Biochemist: Which surface does this minibinder cover on its target, a HicA-family addiction module toxin from a Bacteroidales bacterium?

Target: MKFKIKINEDTSFSDIRLELENLRAAPVTEIPLNHLRKIIEFLGASEVPASGSSVRFRHHILDDHPYYHGYFQIHKIHKGGDKDQIKKNDYSRILHPTLITIIELLEK

Starting binder: DEEEEEEQFIRIRDSFWDLMSKDEDEVTAKDIKEFAKVLKAASPKVAKEFVKAAQKIDPDPFEWIYKALKAQ

Computed backbone of the complex, before any changes:
Amino acid sequence: MKFKIKINEDTSFSDIRLELENLRAAPVTEIPLNHLRKIIEFLGASEVPASGSSVRFRHHILDDHPYYHGYFQIHKIHKGGDKDQIKKNDYSRILHPTLITIIELLEK
Amino acid sequence: DEEEEEEQFIRIRDSFWDLMSKDEDEVTAKDIKEFAKVLKAASPKVAKEFVKAAQKIDPDPFEWIYKALKAQ
């Protein structure tokens, strides 16, 4: 299954919310990490060094958050090159609510 | 002090984040024991603060990890 959102200067937070829901509803077991990276970077996060299979991001809007303290992370399934994946379950349980939180904070 | 408490919280959080990325059937007793050690090493105040935050923010992983802690 190919993920089709094009992110550009006309992309709105509503467009991102829709894509995040489409990813949650998709009949897949894995989501390409690079697709999620495009969404995460559009929201203003930067990838930072992490160990092992961890993929960690920094977002300034989370600096005062009592749980995140400026960061969030998810684990990847290593496939090599630009083919790394995120488990759909991990997206739905961990990354989706994190990205919704970021959007809500940015809209304030 | 406050800086030490923040460092303890972050250490618990990172340990928890490492667990919550695993499927429930992939988590070993050793994994749970290591998380329990990190919780025990923190002050009771910081551990309580983390539990409250994790229950609110990441309730699904928290529920099964908490159940596993009690089974030890």
């Amino acid at each position: 299954m190919k993920f089709k959102i094009k992110i550009n200067e006309d992309t709105s937070f509503s467009d991102i919310r829709l894509e995040l829901e489409n990813l949650r509803a998709a009949p897949v077991t894995e989501i390409p990490l690079n697709h999620l990276r495009k969404i995460i970077e559009f929201l203003g996060a930067s990838e930072v060094p992490a160990s092992g299979s961890s993929v960690r991001f920094r977002h300034h809007i989370l600096d005062d958050h009592p749980y995140y303290h400026g960061y969030f992370q998810i684990h990847k399934i290593h496939k090599g090159g630009d083919k790394d994946q995120i488990k759909k379950n991990d997206y739905s349980r961990i990354l989706h609510p994190t990205l919704i939180t970021i959007i809500e904070l940015l809209e304030k | 002090d406050e800086e030490e408490e923040e460092e303890q919280f972050i250490r618990i959080r990172d340990s928890f984040w490492d667990l919550m990325s695993k499927d429930e059937d992939e988590v070993t007793a050793k994994d749970i024991k290591e998380f329990a050690k990190v919780l025990k090493a923190a002050s009771p105040k910081v551990a309580k603060e983390f539990v409250k935050a994790a229950q609110k923010i990441d309730p699904d992983p928290f529920e099964w990890i908490y159940k596993a802690l009690k089974a030890q």

Structural biologist: It covers the target loop carrying P66, Y67, Y68 and H69, strand residues including R56 and Q73, and the helix bearing I94, mainly using its own helices 1 and 3. All the structures are modeled, so every effect on binding is a prediction, not a measurement.

Biochemist: What happens with R13Q, W17H and I57V?

Structural biologist: That mutant badly underperforms the starting design in silico. In helix 1, histidine retains target Q73 and reaches I74 and I94, but gives up tryptophan's contacts with Y67, Y71 and F72. Lost aromatic packing is a plausible cause, though no mutation is isolated here.

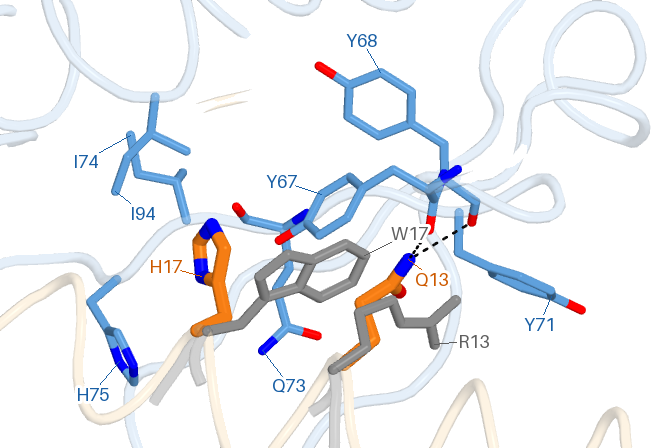
W17H and R13Q near target Y67, Y71 and Q73, with old side chains gray, new ones orange and target residues blue. Here and below, any dashes link polar atoms that lie close in one sampled model; the text counts only contacts that most of the models share.

Biochemist: And F16L, S21D and F50K?

Structural biologist: It is a far poorer predicted binder, with no reliable placement on the target. Both phenylalanines only graze target Y67, while binder S21 rests against target H75. Lysine might disturb helix 3's hydrophobic packing, but that is conjecture.

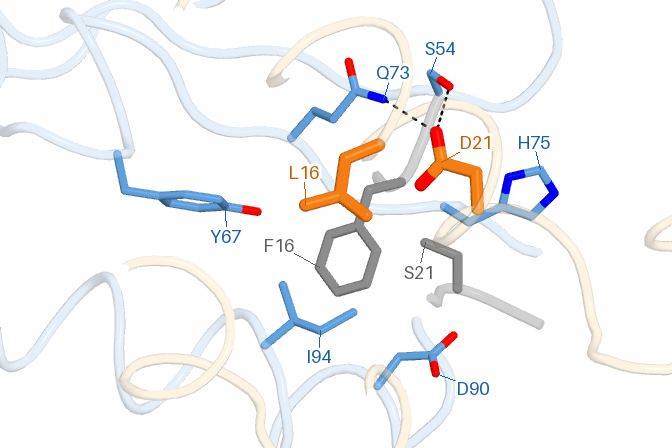
S21D and F16L with target Y67, Q73 and H75.

Biochemist: What about I57V alone?

Structural biologist: It outperforms the start in silico and becomes the current lead. The shorter helix 3 side chain keeps target Y67 but loses Y68. Binder A54 now meets that Y67 ring while binder D58 leaves it, so valine may let the helix settle differently.

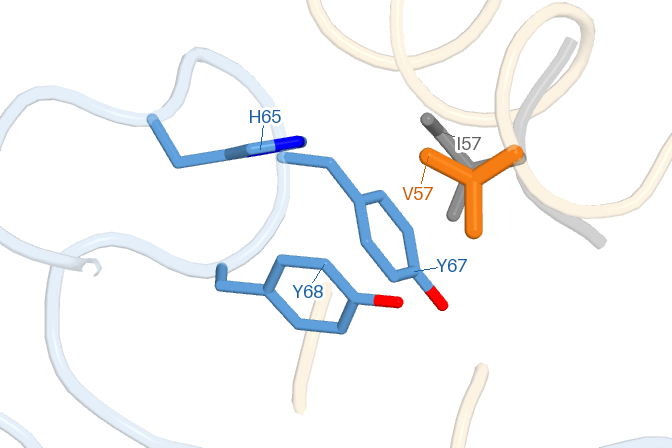
I57V beside target H65, Y67 and Y68.

Biochemist: How does adding E26I, F50M and A53I go?

Structural biologist: Predicted binding is much poorer. Binder positions 50 and 53 keep their partners, target Y67 and P66, and I26 in the binder's loop has no lasting contact. The contacts don't explain the drop.

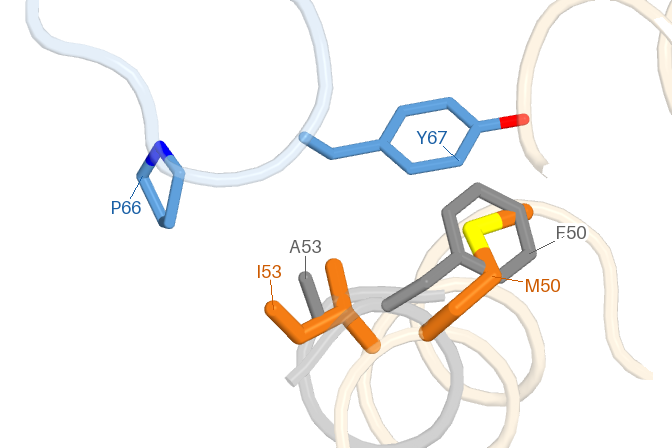
A53I and F50M beside target P66 and Y67.

Biochemist: And S21G with E49D?

Structural biologist: This is a better predicted binder, and both mutations carry forward. Glycine largely withdraws from target H75, which gains a backbone hydrogen bond with binder W17. Removing the side chain may let helix 1 approach more closely. Position 49 has no stable target contact either way, but could still contribute.

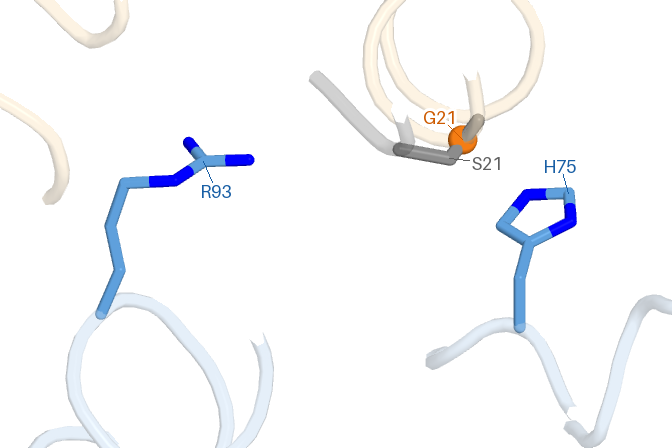
S21G near target H75 and R93.

Biochemist: What does I10F do?

Structural biologist: It underperforms the current lead in silico. Unlike isoleucine, the new ring on helix 1 lies against target H69, but binder E6 loses its hydrogen bond and packing there, apparently a poor exchange.

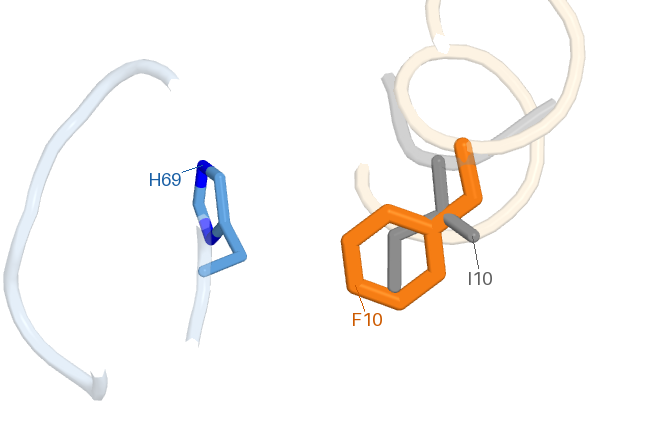
I10F beside target H69.

Biochemist: How about D18M, A54V and D58K?

Structural biologist: Together they make a poorer predicted binder. In the current lead, binder loop residue D58 forms a salt bridge with target R93, which a positive lysine cannot replace. Binder V54 still touches target Y67, and the methionine finds no steady partner. The lost bridge may contribute.

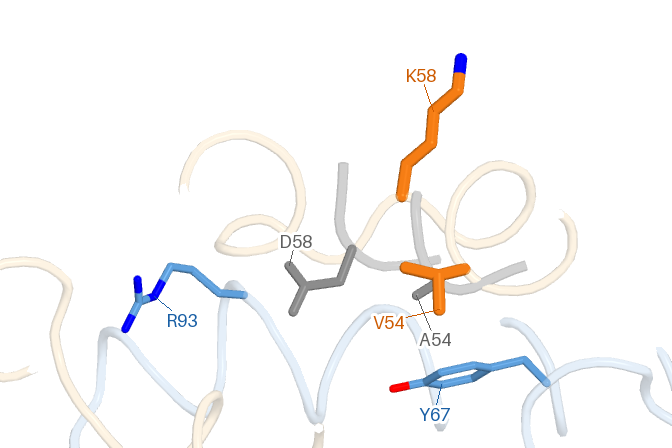
D58K and A54V with target Y67 and R93.

Biochemist: What comes of E6D, F9N and F16V?

Structural biologist: The mutant underperforms heavily in silico. The shorter acid loses target H69. Asparagine hydrogen-bonds to that histidine but lacks phenylalanine's contact with target Y67, while position 16 stays peripheral. Helix 1 probably holds the target loop less well.

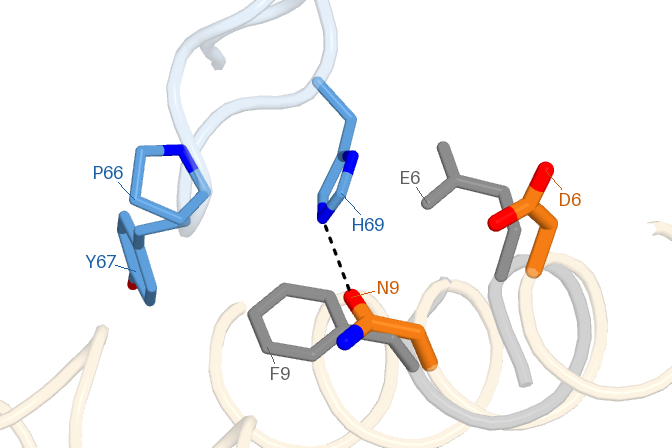
F9N and E6D near target P66, Y67 and H69.

Biochemist: And E6N with F9L?

Structural biologist: Again, a much poorer predicted binder. Asparagine only brushes target H69, and leucine reaches H69 but not Y67. Hydrophobicity at position 9 may be insufficient without a broad ring, although the changes at 6 and 9 can't be separated.

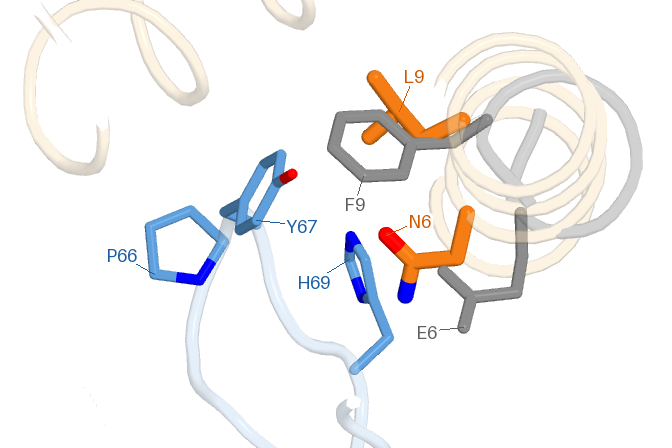
F9L and E6N near target P66, Y67 and H69.

Biochemist: What about D14L?

Structural biologist: It underperforms by a wide margin in silico. This helix 1 position trades its salt bridge with target R56 for packing against Q73, and binder W17 loses target R56 and Y71. The charge pair seems to help seat the tryptophan too.

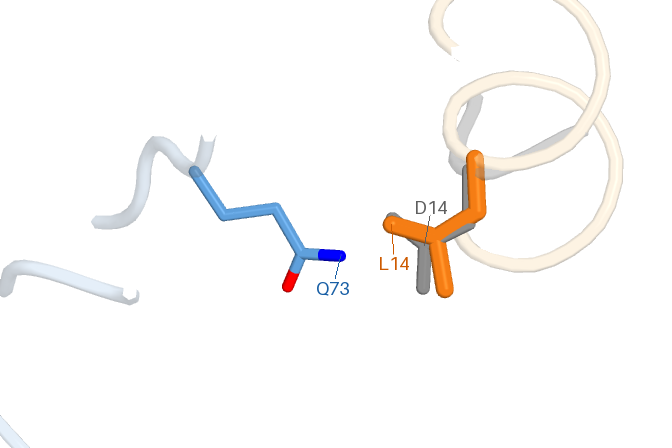
D14L near target Q73, with the old binder laid onto the new pose.

Biochemist: How do E2K, M20I and D58H fare?

Structural biologist: They outperform the current lead in silico, and all are kept. Position 20 goes from grazing target R93 to nestling against I94. Histidine gives up the R93 salt bridge but, unlike the earlier lysine, gains packing with target Y67 and I94. Covering that hydrophobic surface may explain the gain, though credit can't be divided. Position 2 has no persistent contact.

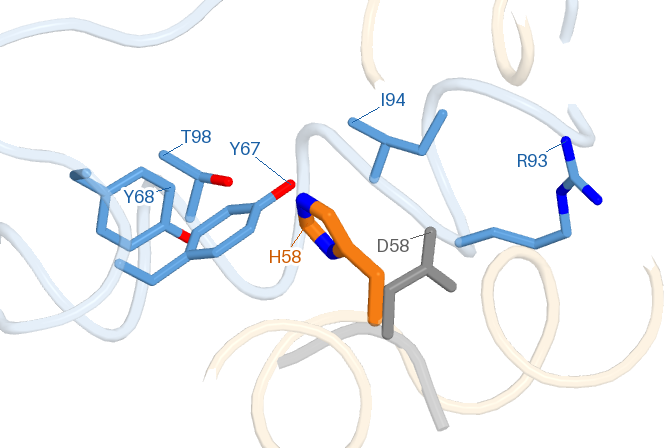
D58H among target Y67, R93 and I94.

Biochemist: And D14S?

Structural biologist: Serine gives a poorer predicted binder. The bridge to target R56 disappears, and binder W17 again loses target R56 and Y71. Polarity alone apparently cannot stand in for the negative charge.

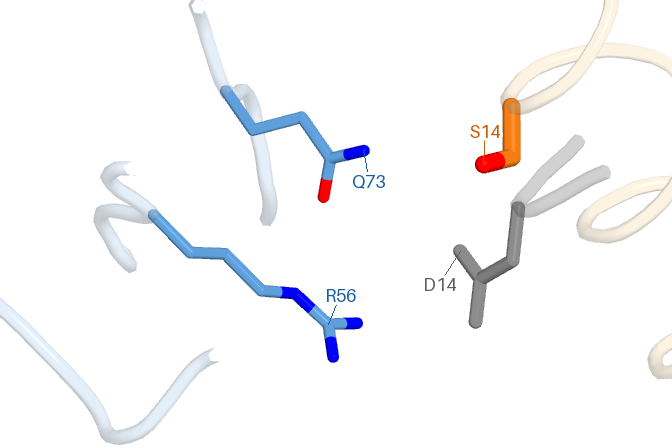
D14S with target R56 and Q73.

Biochemist: What happens with F9Y, I10F and W17L?

Structural biologist: That mutant severely underperforms in silico and has no trustworthy pose. Leucine is unlikely to span tryptophan's site across target R56, Y67, Y71, F72 and Q73, and its side chain cannot hydrogen-bond. However, I10F is already unfavorable alone, and F9Y may contribute.

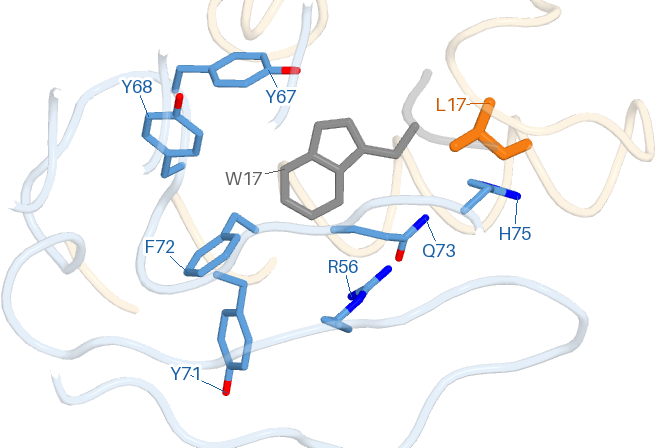
W17L laid onto the earlier design's pose, near target R56, Y67, Y71 and F72.

Biochemist: And F9Y, R13Q and D14S?

Structural biologist: Predicted binding is far poorer, and the placement is too uncertain to read new contacts. D14S removes the acid that pairs with target R56; the other mutations may compound that loss.

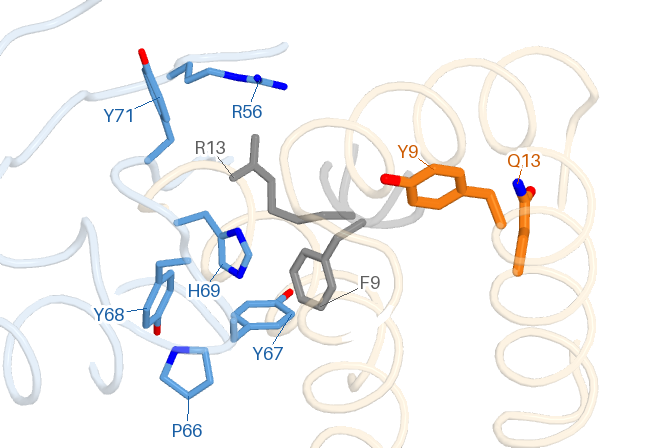
R13Q and F9Y laid onto the earlier design's pose, near target R56, Y67 and H69.

Biochemist: What if R13Q and D14S come with Y66M?

Structural biologist: This also falls far behind in silico, with no dependable pose. Binder Y66, in helix 4, has no steady target contact to lose. The shared changes at 13 and 14 are suspects, but that pair never appears alone.

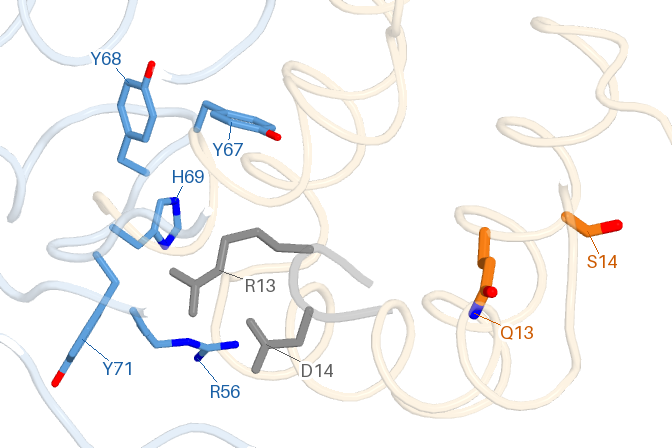
R13Q and D14S laid onto the earlier design's pose, near target R56 and Y68.

Biochemist: What does R13G do?

Structural biologist: It yields a much poorer predicted binder. Glycine removes a positive charge near target R56, but also the hydrogen bond to the backbone of target Y68. That loss, perhaps with a floppier helix 1, seems to outweigh any relief from repulsion.

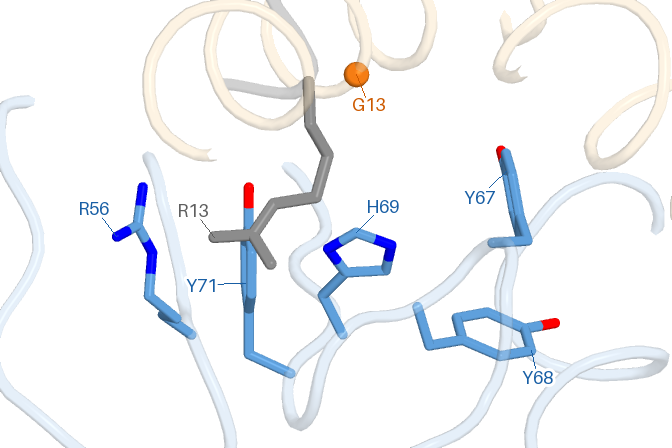
R13G near target R56, Y67 and Y68.

Biochemist: And R13Q with V51L?

Structural biologist: It roughly ties in silico, so the current lead stays. Glutamine removes the like charge while hydrogen-bonding to the backbone of target Y67 and Y68. Position 51, in helix 3, has no stable contact before or after. Hydrogen bonding at 13 appears to matter more than charge.

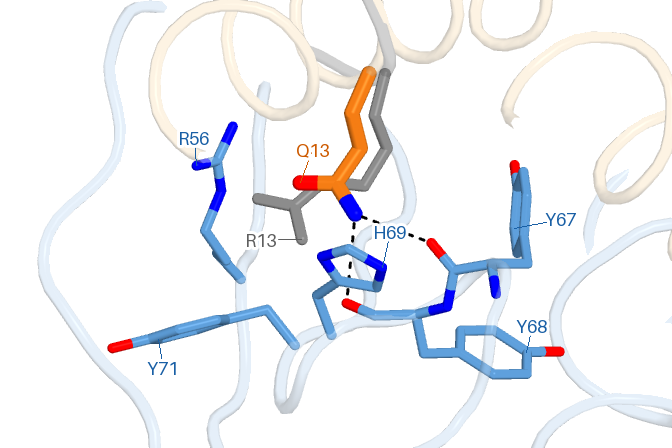
R13Q near target R56, Y67 and Y68.

Biochemist: Which design is best overall?

Structural biologist: The one carrying E2K, M20I, S21G, E49D, I57V and D58H. It is a far better predicted binder than the start, with a confidently modeled interface.

Final binder: DKEEEEEQFIRIRDSFWDLIGKDEDEVTAKDIKEFAKVLKAASPKVAKDFVKAAQKVHPDPFEWIYKALKAQ

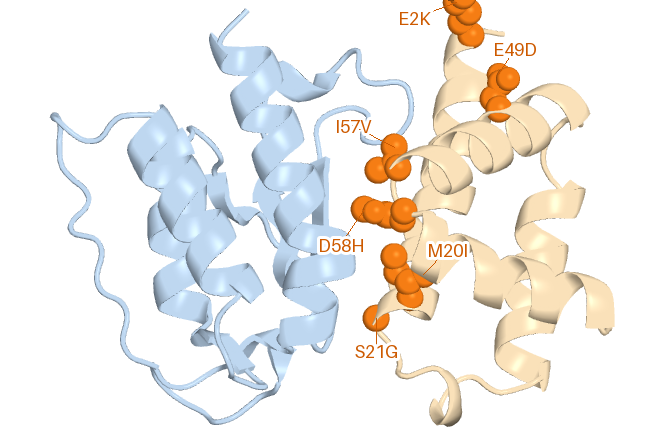
The final complex, with the target pale blue, the binder pale orange and side chains that differ from the start as orange spheres.

Biochemist: So what does this target want from a binder?

Structural biologist: On helix 1, the predictions favor an acid at 14 for target R56 and a hydrogen-bond donor at 13 for the target's Y68 backbone. They also favor tryptophan at 17 across the aromatic patch, and glutamate at 6 with phenylalanine at 9 against target H69, though that evidence comes mostly from combined mutations.

Around target Y67, the favored arrangement is binder F50, A53, A54 and V57, with valine preferred to isoleucine at 57. Isoleucine at 20 and histidine at 58 cover target I94 and, like glycine at 21, belong to favorable combinations. The predictions argue against removing the charge at 14, putting glycine at 13, adding a bulky ring at 10, or shrinking the aromatics at 9 and 17.